# Mutating an antibody against ImmR

The target is ImmR, a bacterial helix-turn-helix transcriptional regulator. The site comprises two helical patches and the loop residues flanking the first, and it mixes charged side chains with hydrophobic surface. Every structure and outcome here is predicted, and none is measured.

Target: MKSLGSTLKELREIHRFTLRQVEEATDISNAYLSQLENDKIAKPSANVLYKLSNIYNVELDTLLAAAGIIEKKSSSNKLLNAVALSSDSSLTKEEEEALLDYLRFIRQKQK

Starting antibody Fv: VH: EVQLQQSGAELVKPGASVKLSCTASGFTSPILIIHWVKQRPEQGLEWIGRIVLIFSQSRYDPKFQGKATITADTSSNSAYLQVSSLTSEDTAVYYCARDQNLQGILGYWGQGTSVTVSS VL: DIQMTQTTSSLSASLGDRVTISCRASQDISNYLNWYQQKPDGTVKLLIYYASRLQSGVPSRFSGSGSGTDYSLTISNLEQEDVATYFCQQGESKYLTFGGGTKLEIK

Modelled complex:
Amino acid sequence: MKSLGSTLKELREIHRFTLRQVEEATDISNAYLSQLENDKIAKPSANVLYKLSNIYNVELDTLLAAAGIIEKKSSSNKLLNAVALSSDSSLTKEEEEALLDYLRFIRQKQK
Amino acid sequence: EVQLQQSGAELVKPGASVKLSCTASGFTSPILIIHWVKQRPEQGLEWIGRIVLIFSQSRYDPKFQGKATITADTSSNSAYLQVSSLTSEDTAVYYCARDQNLQGILGYWGQGTSVTVSS
Amino acid sequence: DIQMTQTTSSLSASLGDRVTISCRASQDISNYLNWYQQKPDGTVKLLIYYASRLQSGVPSRFSGSGSGTDYSLTISNLEQEDVATYFCQQGESKYLTFGGGTKLEIK
């Protein structure tokens, strides 16, 4: 539900960058970046999102999904990776499949 | 420690080209921007341009467009300055400098490379 | 483009003096003003950035002030090692420009 614009603004603020600093690194104008963060740009180019993904150190597909350009495949895979990283050992394939099935079940009930 | 190592002195003939190098080490920021600055004998500093290495994206002072070409090699954290169609006006020390804070602040400077254009 | 003017091209002072070097921009540069020291051997280092912020490793006898179009570098308690040429530079524009420099000598 978070827009591309609000996602980009939040990422910039996490990094403590001003719009001017982002402009200096990307050659994307300050004015364009402001419009993009305020959801005034309907379809930013993949090249713009590529540069911003590098500056903010995020996966490009995260920004493409937030822009509605791709459908972000399975937030459950990212959840499973987070669970694996929070433990001393990796999940088995059986555990991953069980967690994915449980998440699909939960999501189905919410509809 | 941030260090900028520049290539050695050059003696070149009018009409030729020269390519100078600048290699950065010890930086902690993922975004490396290298500026190039010219200083003719007994004169001040002139900004030539800069490059954002990861994007190979250069910007030049209009006075140097067509004269200077800035390129990069991100695998070696190196930037290069090529100066073409050399004349006596190009006899200078050429500095590279690392951008600080993405704000056009030349926070760290190389030792300079002397270029002498002589017939 | 933004022109930077240092009207004093050379300055002579005594050890222990307080000296002020002026820099004027052709338009408002919103404190995007930096000061550099070039030693006689050609070594260049940043002293002050964003008009008044002291670069790490620079002695506190160096300070910067000003706003808008008018900026100054002050060196308190002048030392022999301060013999150098001092340049201002604006970073407001896409195209950076330097002042002409002020050469400081000890008499």
């Amino acid at each position: 539900m978070k827009s591309l614009g609000s996602t980009l603004k939040e990422l910039r603020e996490i990094h403590r960058f001003t719009l001017r600093q982002v402009e200096e690194a990307t050659d994307i104008s300050n004015a364009y970046l402001s419009q993009l963060e305020n959801d005034k740009i309907a379809k930013p180019s993949a090249n713009v999102l590529y540069k911003l993904s590098n500056i903010y150190n995020v996966e490009l597909d995260t920004l493409l999904a937030a822009a509605g350009i791709i459908e972000k495949k399975s937030s459950s895979n990212k959840l499973l990776n987070a669970v694996a990283l929070s433990s001393d050992s990796s999940l088995t394939k059986e555990e991953e499949e069980a967690l994915l099935d449980y998440l699909r079940f939960i999501r189905q009930k919410q509809k | 420690e941030v260090q900028l190592q520049q290539s050695g002195a050059e003696l070149v003939k009018p009409g030729a080209s020269v390519k100078l190098s600048c290699t950065a080490s010890g930086f902690t920021s993922p975004i490396l921007i290298i500026h190039w600055v010219k200083q003719r004998p007994e004169q001040g500093l002139e900004w030539i341009g800069r490059i954002v290495l990861i994007f190979s994206q250069s910007r030049y002072d209009p006075k140097f467009q067509g004269k200077a070409t800035i390129t990069a090699d991100t695998s070696s954290n190196s930037a290069y300055l090529q100066v073409s169609s050399l004349t006596s006006e190009d006899t200078a020390v050429y500095y590279c400098a690392r951008d600080q804070n993405l704000q056009g602040i030349l926070g760290y400077w190389g030792q300079g490379t002397s270029v002498t254009v002589s017939s | 483009d933004i022109q930077m003017t240092q009207t004093t091209s050379s300055l002579s002072a005594s050890l222990g003096d307080r000296v002020t070097i002026s820099c004027r921009a052709s338009q408002d540069i919103s404190n995007y003003l930096n000061w550099y020291q070039q030693k006689p051997d050609g070594t260049v280092k940043l002293l002050i950035y964003y008009a008044s912020r002291l670069q790490s490793g620079v002695p506190s006898r160096f300070s910067g002030s000003g706003s808008g179009t008018d900026y100054s570098l002050t060196i308190s308690n002048l030392e022999q090692e301060d013999v150098a040429t001092y340049f201002c530079q604006q970073g407001e524009s896409k195209y950076l420009t330097f002042g002409g420099g002020t050469k400081l000598e000890i008499k």

Numbering is sequential along each chain. At the outset, heavy-chain Arg50 and Arg59 form salt bridges with target Glu24 and Asp27. Heavy-chain CDR-H3 lies against target Gln21, and the light chain meets target Arg20. Each candidate is built on, and compared with, the best design so far, the incumbent.

## Heavy-chain Glu57 and Leu105, light-chain Asn92

This candidate has glutamate in place of heavy-chain Gln57, leucine in place of heavy-chain Ile105 and asparagine in place of light-chain Glu92. Gln57 hydrogen-bonds to target Asp27, Lys51 and the Thr26 backbone, Ile105 has no steady contact, and Glu92 pairs with target Arg20. The prediction: a far worse binder. No reliable pose emerges. A carboxylate beside Asp27 may be repelled, though the mutations cannot be separated.

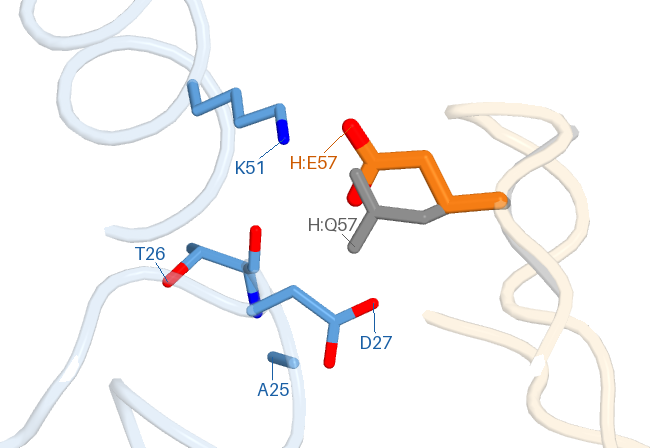
Heavy-chain glutamate in place of Gln57 near target Thr26, Asp27 and Lys51, with the old side chain gray, the new orange and the target blue. Dashes in these pictures mark polar contacts in a single prediction; the discussion ignores those that don't recur across predictions.

## Heavy-chain Phe102

Phenylalanine goes in place of heavy-chain Leu102, which packs against target Phe17, Gln21 and Ala25. In the modelling, this appears to boost binding, and the candidate becomes the incumbent. The ring keeps those contacts and adds target Glu24 and Ile55, probably filling the hollow between the helices more completely. Heavy-chain Ile31 also gains target Asn54.

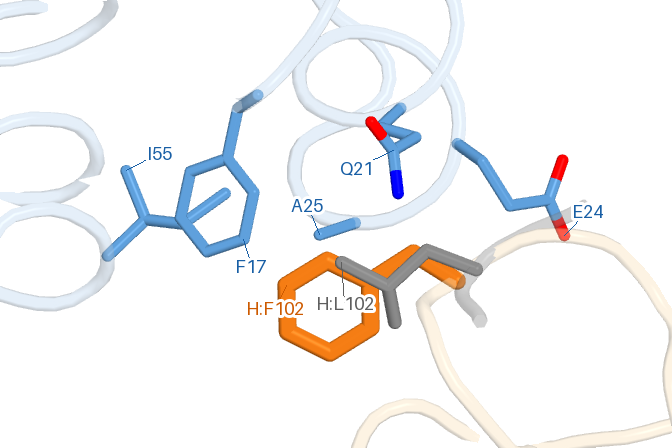
Heavy-chain phenylalanine in place of Leu102, among target Phe17, Ala25 and Ile55.

## Heavy-chain Val31

With valine in place of heavy-chain Ile31, which rests on target Asn54 and Ile55, the target is expected to be bound worse than by the incumbent. In this model the shorter side chain holds only Ile55, which may explain the drop.

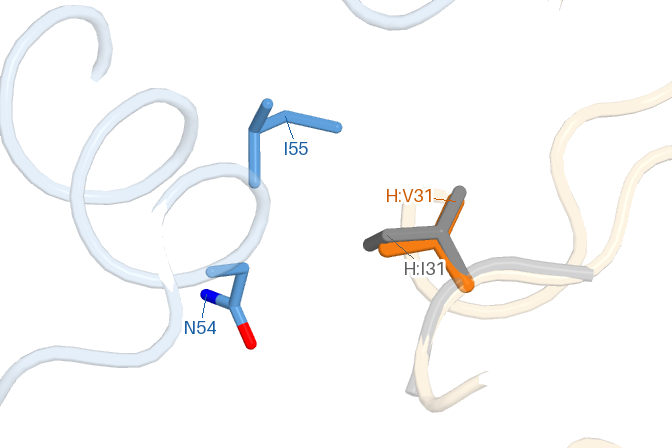
Heavy-chain valine in place of Ile31, beside target Asn54 and Ile55.

## Light-chain Asn92

Light-chain Glu92 meets target Arg20 through a salt bridge and a backbone hydrogen bond. Modelling asparagine in its place suggests essentially unchanged binding, so the incumbent stays. Only the backbone bond survives, implying that the salt bridge adds little.

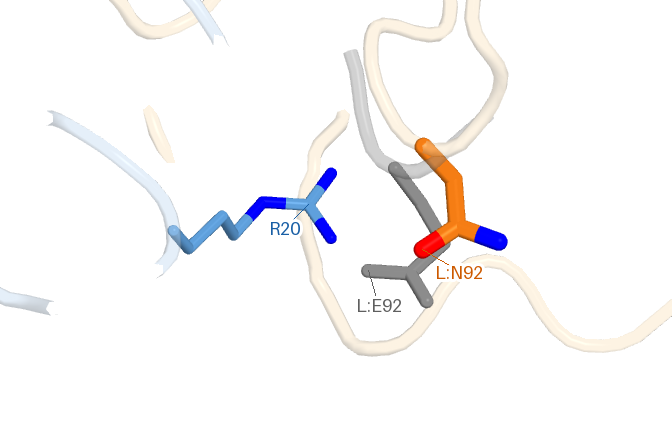
Light-chain asparagine in place of Glu92, beside target Arg20.

## Heavy-chain Trp55

Tryptophan goes in place of heavy-chain Phe55, which lies against target Tyr50, Lys51 and Asn54. The forecast: a worse binder. The indole keeps Lys51 and Asn54 but trades Tyr50 for Thr26, perhaps because the larger ring must sit differently.

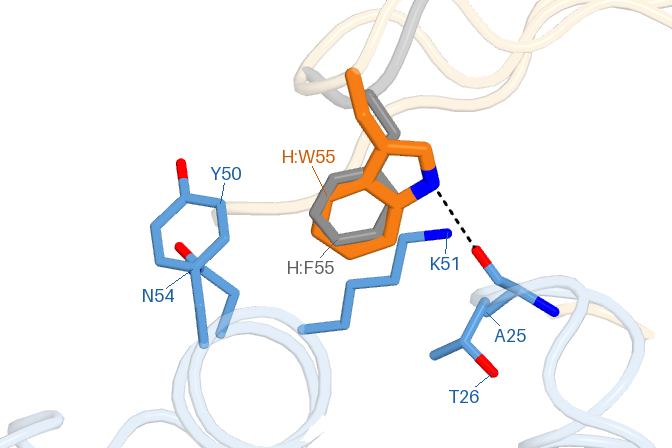
Heavy-chain tryptophan in place of Phe55, near target Thr26, Tyr50, Lys51 and Asn54.

## Heavy-chain Leu31, Ser50 and Ala54

The heavy chain takes leucine in place of Ile31, serine in place of Arg50 and alanine in place of Ile54. Ile31 contacts target Asn54 and Ile55, Arg50 bridges target Glu24 and Asp27, and Ile54 grazes target Tyr50 and Asn54. Computationally, the trio appears to compromise binding severely. The pose is uncertain, and losing the arginine's salt bridges is one plausible cause.

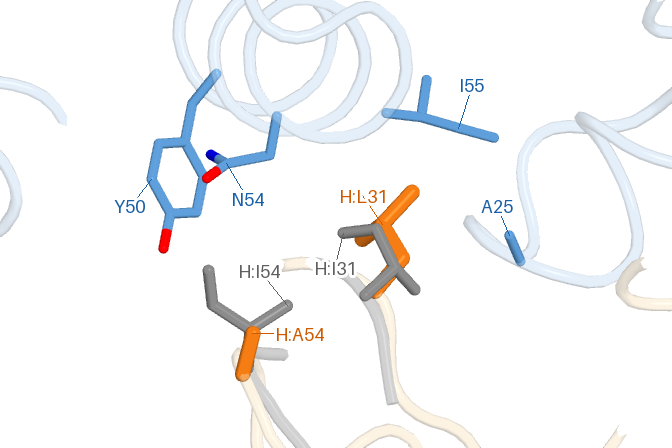
Heavy-chain leucine in place of Ile31 and alanine in place of Ile54, near target Tyr50, Asn54 and Ile55.

## Heavy-chain Val33, His102 and Asn103

Here the heavy chain has valine in place of Ile33, histidine in place of Phe102 and asparagine in place of Gln103. Ile33 brushes target Ala25, Phe102 occupies the hollow, and Gln103 leans on target Gln21. Following these mutations, predicted binding is far worse than the incumbent's. No dependable complex forms in the model. Polar histidine may suit the largely hydrophobic hollow poorly.

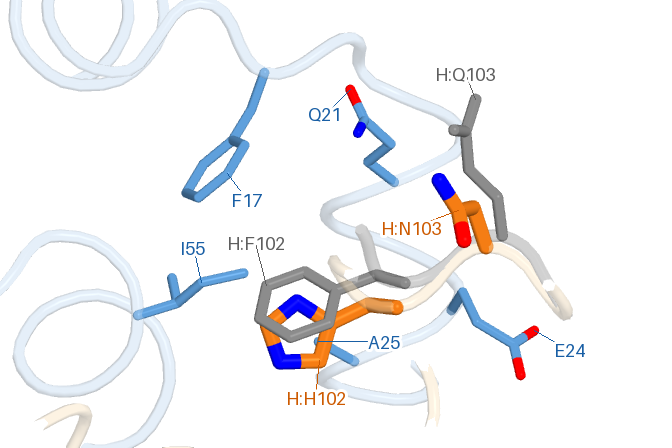
Heavy-chain histidine in place of Phe102 and asparagine in place of Gln103, near target Phe17, Gln21 and Ala25.

## Heavy-chain Asp57, Ser101 and Pro102

The heavy chain receives aspartate in place of Gln57, serine in place of Asn101 and proline in place of Phe102. Gln57 bonds to target Asp27 and Lys51, the Asn101 backbone bonds to target Gln21, and Phe102 fills the hollow. Modelling suggests much poorer binding, with no trustworthy pose. Proline removes the ring and could distort the loop, while aspartate risks repulsion from Asp27.

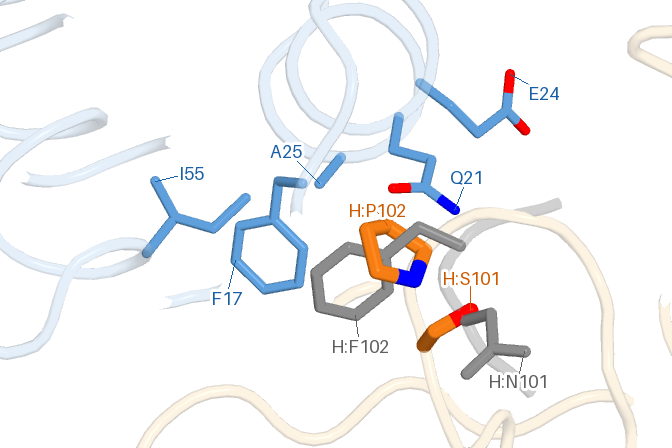
Heavy-chain proline in place of Phe102 and serine in place of Asn101, near target Phe17, Gln21 and Ala25.

## Heavy-chain Ile55

Isoleucine goes in place of heavy-chain Phe55, the ring against target Tyr50, Lys51 and Asn54. The prediction: a far worse binder, whose position cannot be assigned with confidence. Since tryptophan also falls short, this surface seems to need phenylalanine's particular size and flatness.

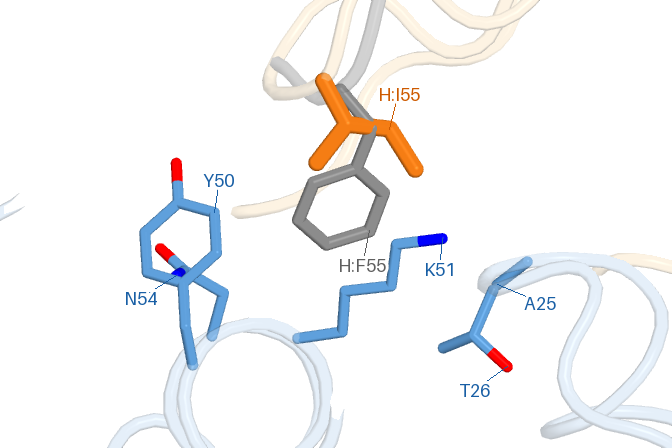
Heavy-chain isoleucine in place of Phe55, near target Tyr50, Lys51 and Asn54.

## Heavy-chain Gly50, Tyr55 and Leu102

The heavy chain takes glycine in place of Arg50, tyrosine in place of Phe55 and leucine in place of Phe102. The old residues engage the target's acidic pair, Tyr50 patch and hollow, respectively. In the calculation, this appears to compromise binding badly, leaving no credible pose. Lost salt bridges and reduced packing could both contribute, so tyrosine cannot be judged separately.

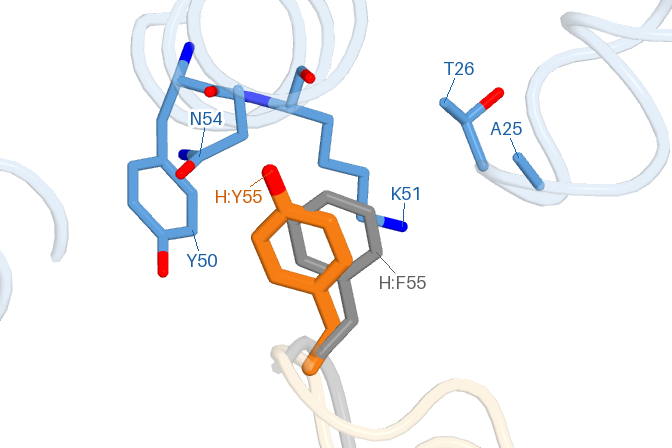
Heavy-chain tyrosine in place of Phe55, near target Tyr50, Lys51 and Asn54.

## Heavy-chain Asp103

With aspartate in place of heavy-chain Gln103, which packs against target Gln21, the target is expected to be bound about as well as by the incumbent, which stays. Aspartate only skims Gln21, while heavy-chain Val52 gains contact with target Ala25. The packing at position 103 seems to matter little.

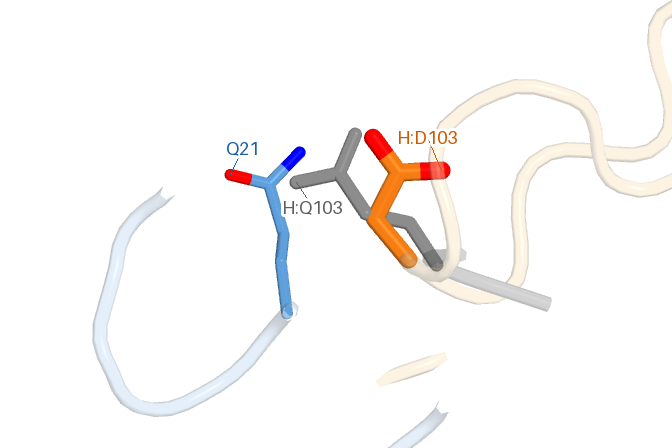
Heavy-chain aspartate in place of Gln103, beside target Gln21.

## Heavy-chain Met31, Ile55 and Thr57

The heavy chain has methionine in place of Ile31, isoleucine in place of Phe55 and threonine in place of Gln57. Together the old residues cover target Asp27, Tyr50, Lys51, Asn54 and Ile55. Modelling suggests far poorer binding, and the pose is unresolved. Isoleucine at 55 does similar damage alone, so it may suffice as an explanation.

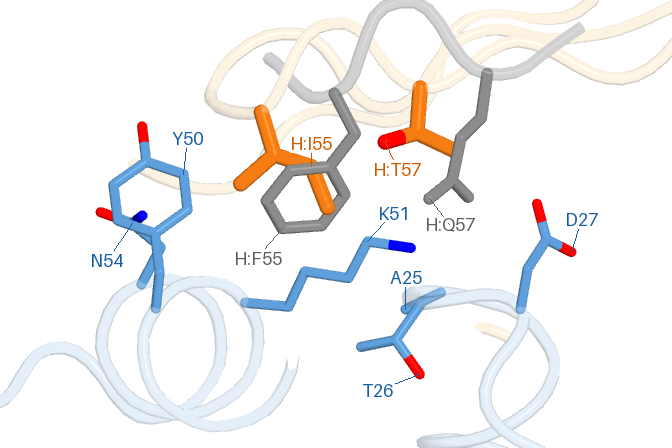
Heavy-chain isoleucine in place of Phe55 and threonine in place of Gln57, near target Asp27, Tyr50 and Lys51.

## Heavy-chain Val31, Asn103 and Arg104

The heavy chain receives valine in place of Ile31, asparagine in place of Gln103 and arginine in place of Gly104. Ile31 touches target Asn54 and Ile55, Gln103 touches target Gln21, and Gly104 has no steady partner. The prediction: a better binder, and all three mutations enter the incumbent.

Arg104 packs against target Glu24 and forms a salt bridge with it, despite the like charge of target Arg20 nearby. Asn103 keeps Gln21, Val31 holds both its partners this time, and heavy-chain Phe55 gains target Ile55. Because valine alone fares worse, the new salt bridge is a likely contributor, although no candidate isolates it.

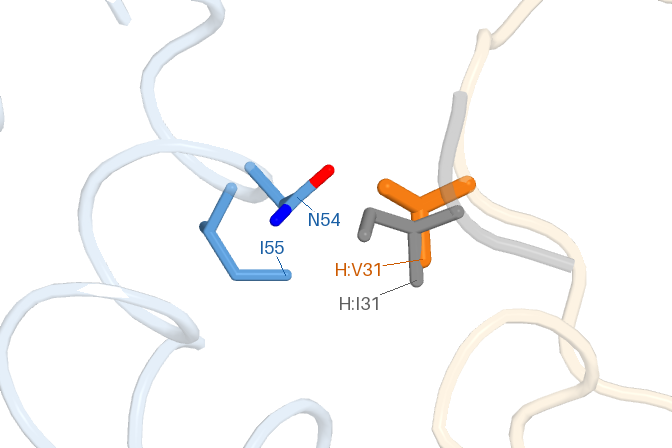
Heavy-chain valine in place of Ile31, beside target Asn54 and Ile55.

## Heavy-chain Asp57 and Gly101, light-chain His32

Aspartate goes in place of heavy-chain Gln57, glycine in place of heavy-chain Asn101 and histidine in place of light-chain Tyr32. The old residues contact the target at Thr26, Asp27 and Lys51, at Gln21, and at Arg20, respectively. In the modelling, these mutations appear to compromise binding greatly. Asp57 pairs with Lys51 but sits near the like charge of Asp27, Gly101 loses Gln21, and His32 keeps Arg20. Repulsion and lost hydrogen bonds probably outweigh the new salt bridge.

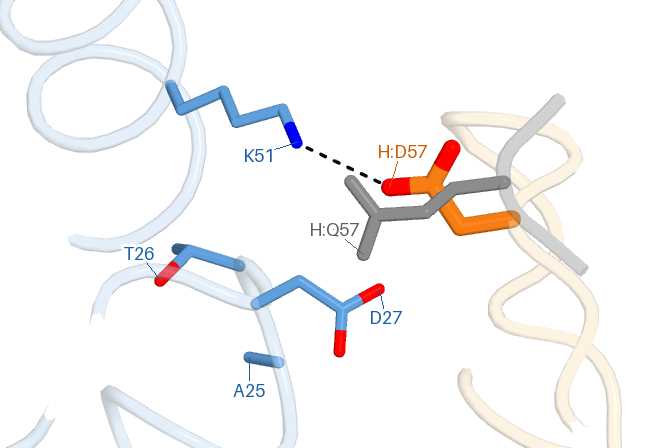
Heavy-chain aspartate in place of Gln57, near target Thr26, Asp27 and Lys51.

## Heavy-chain Leu102 and Val104, light-chain Asn92

This candidate has leucine in place of heavy-chain Phe102, valine in place of heavy-chain Arg104 and asparagine in place of light-chain Glu92. Phe102 fills the hollow, Arg104 pairs with target Glu24, and Glu92 now holds target Arg20 only through its backbone. The target is expected to be bound far worse than by the incumbent. Leu102 loses target Glu24 and Ile55, Val104 touches Glu24 without a salt bridge, and heavy-chain Val31 loses Ile55. Asn92 keeps the backbone bond, so the heavy-chain mutations are the likelier cause.

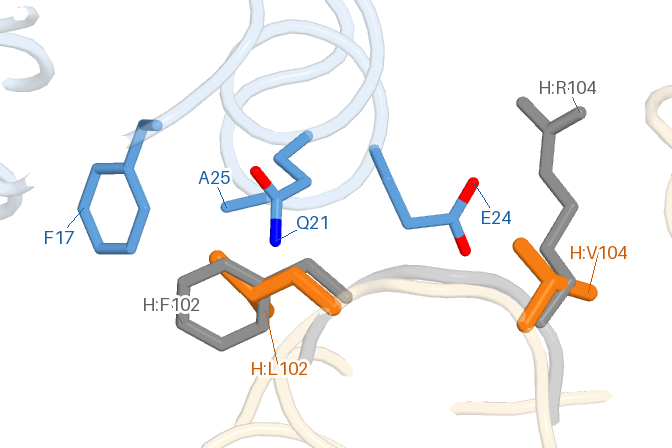
Heavy-chain leucine in place of Phe102 and valine in place of Arg104, near target Phe17, Glu24 and Ala25.

## Heavy-chain Leu103

Heavy-chain Asn103 rests on target Gln21. Modelling leucine in its place suggests roughly unchanged binding, and the incumbent stands. Leucine makes the same contact, consistent with a position that tolerates varied chemistry.

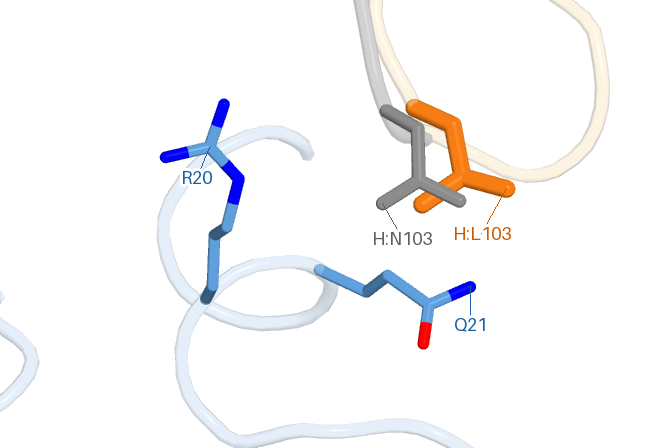
Heavy-chain leucine in place of Asn103, near target Arg20 and Gln21.

## What this target wants

The best design carries heavy-chain Val31, Phe102, Asn103 and Arg104. Its interface is modelled with confidence, and its predicted binding is far better than the starting antibody's.

Final sequence: VH: EVQLQQSGAELVKPGASVKLSCTASGFTSPVLIIHWVKQRPEQGLEWIGRIVLIFSQSRYDPKFQGKATITADTSSNSAYLQVSSLTSEDTAVYYCARDQNFNRILGYWGQGTSVTVSS VL: DIQMTQTTSSLSASLGDRVTISCRASQDISNYLNWYQQKPDGTVKLLIYYASRLQSGVPSRFSGSGSGTDYSLTISNLEQEDVATYFCQQGESKYLTFGGGTKLEIK

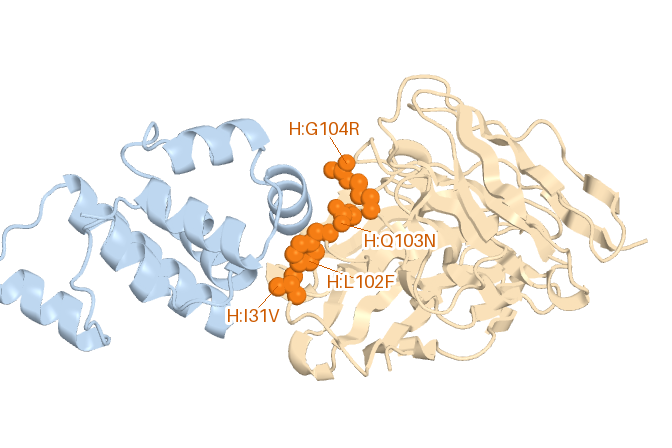
The final complex, with the target pale blue, the antibody pale orange and the mutated side chains as orange spheres.

The predictions favor two heavy-chain phenylalanines: Phe102 among target Phe17, Ala25 and Ile55, and Phe55 against target Tyr50, Lys51 and Asn54. They also favor heavy-chain arginines at 50, 59 and 104 around the target's acidic Glu24 and Asp27, with neutral Gln57 bonding to both Asp27 and Lys51. That polar network is supported by contacts and combined mutations only.

Heavy-chain position 31 suits a branched hydrophobic residue, with valine's merit depending on context. Heavy-chain 103 is permissive, and light-chain 92 seems to need only its backbone bond. The predictions argue against leucine at heavy-chain 102, isoleucine or tryptophan at 55 and, more tentatively, an acid at 57 or removal of the arginines.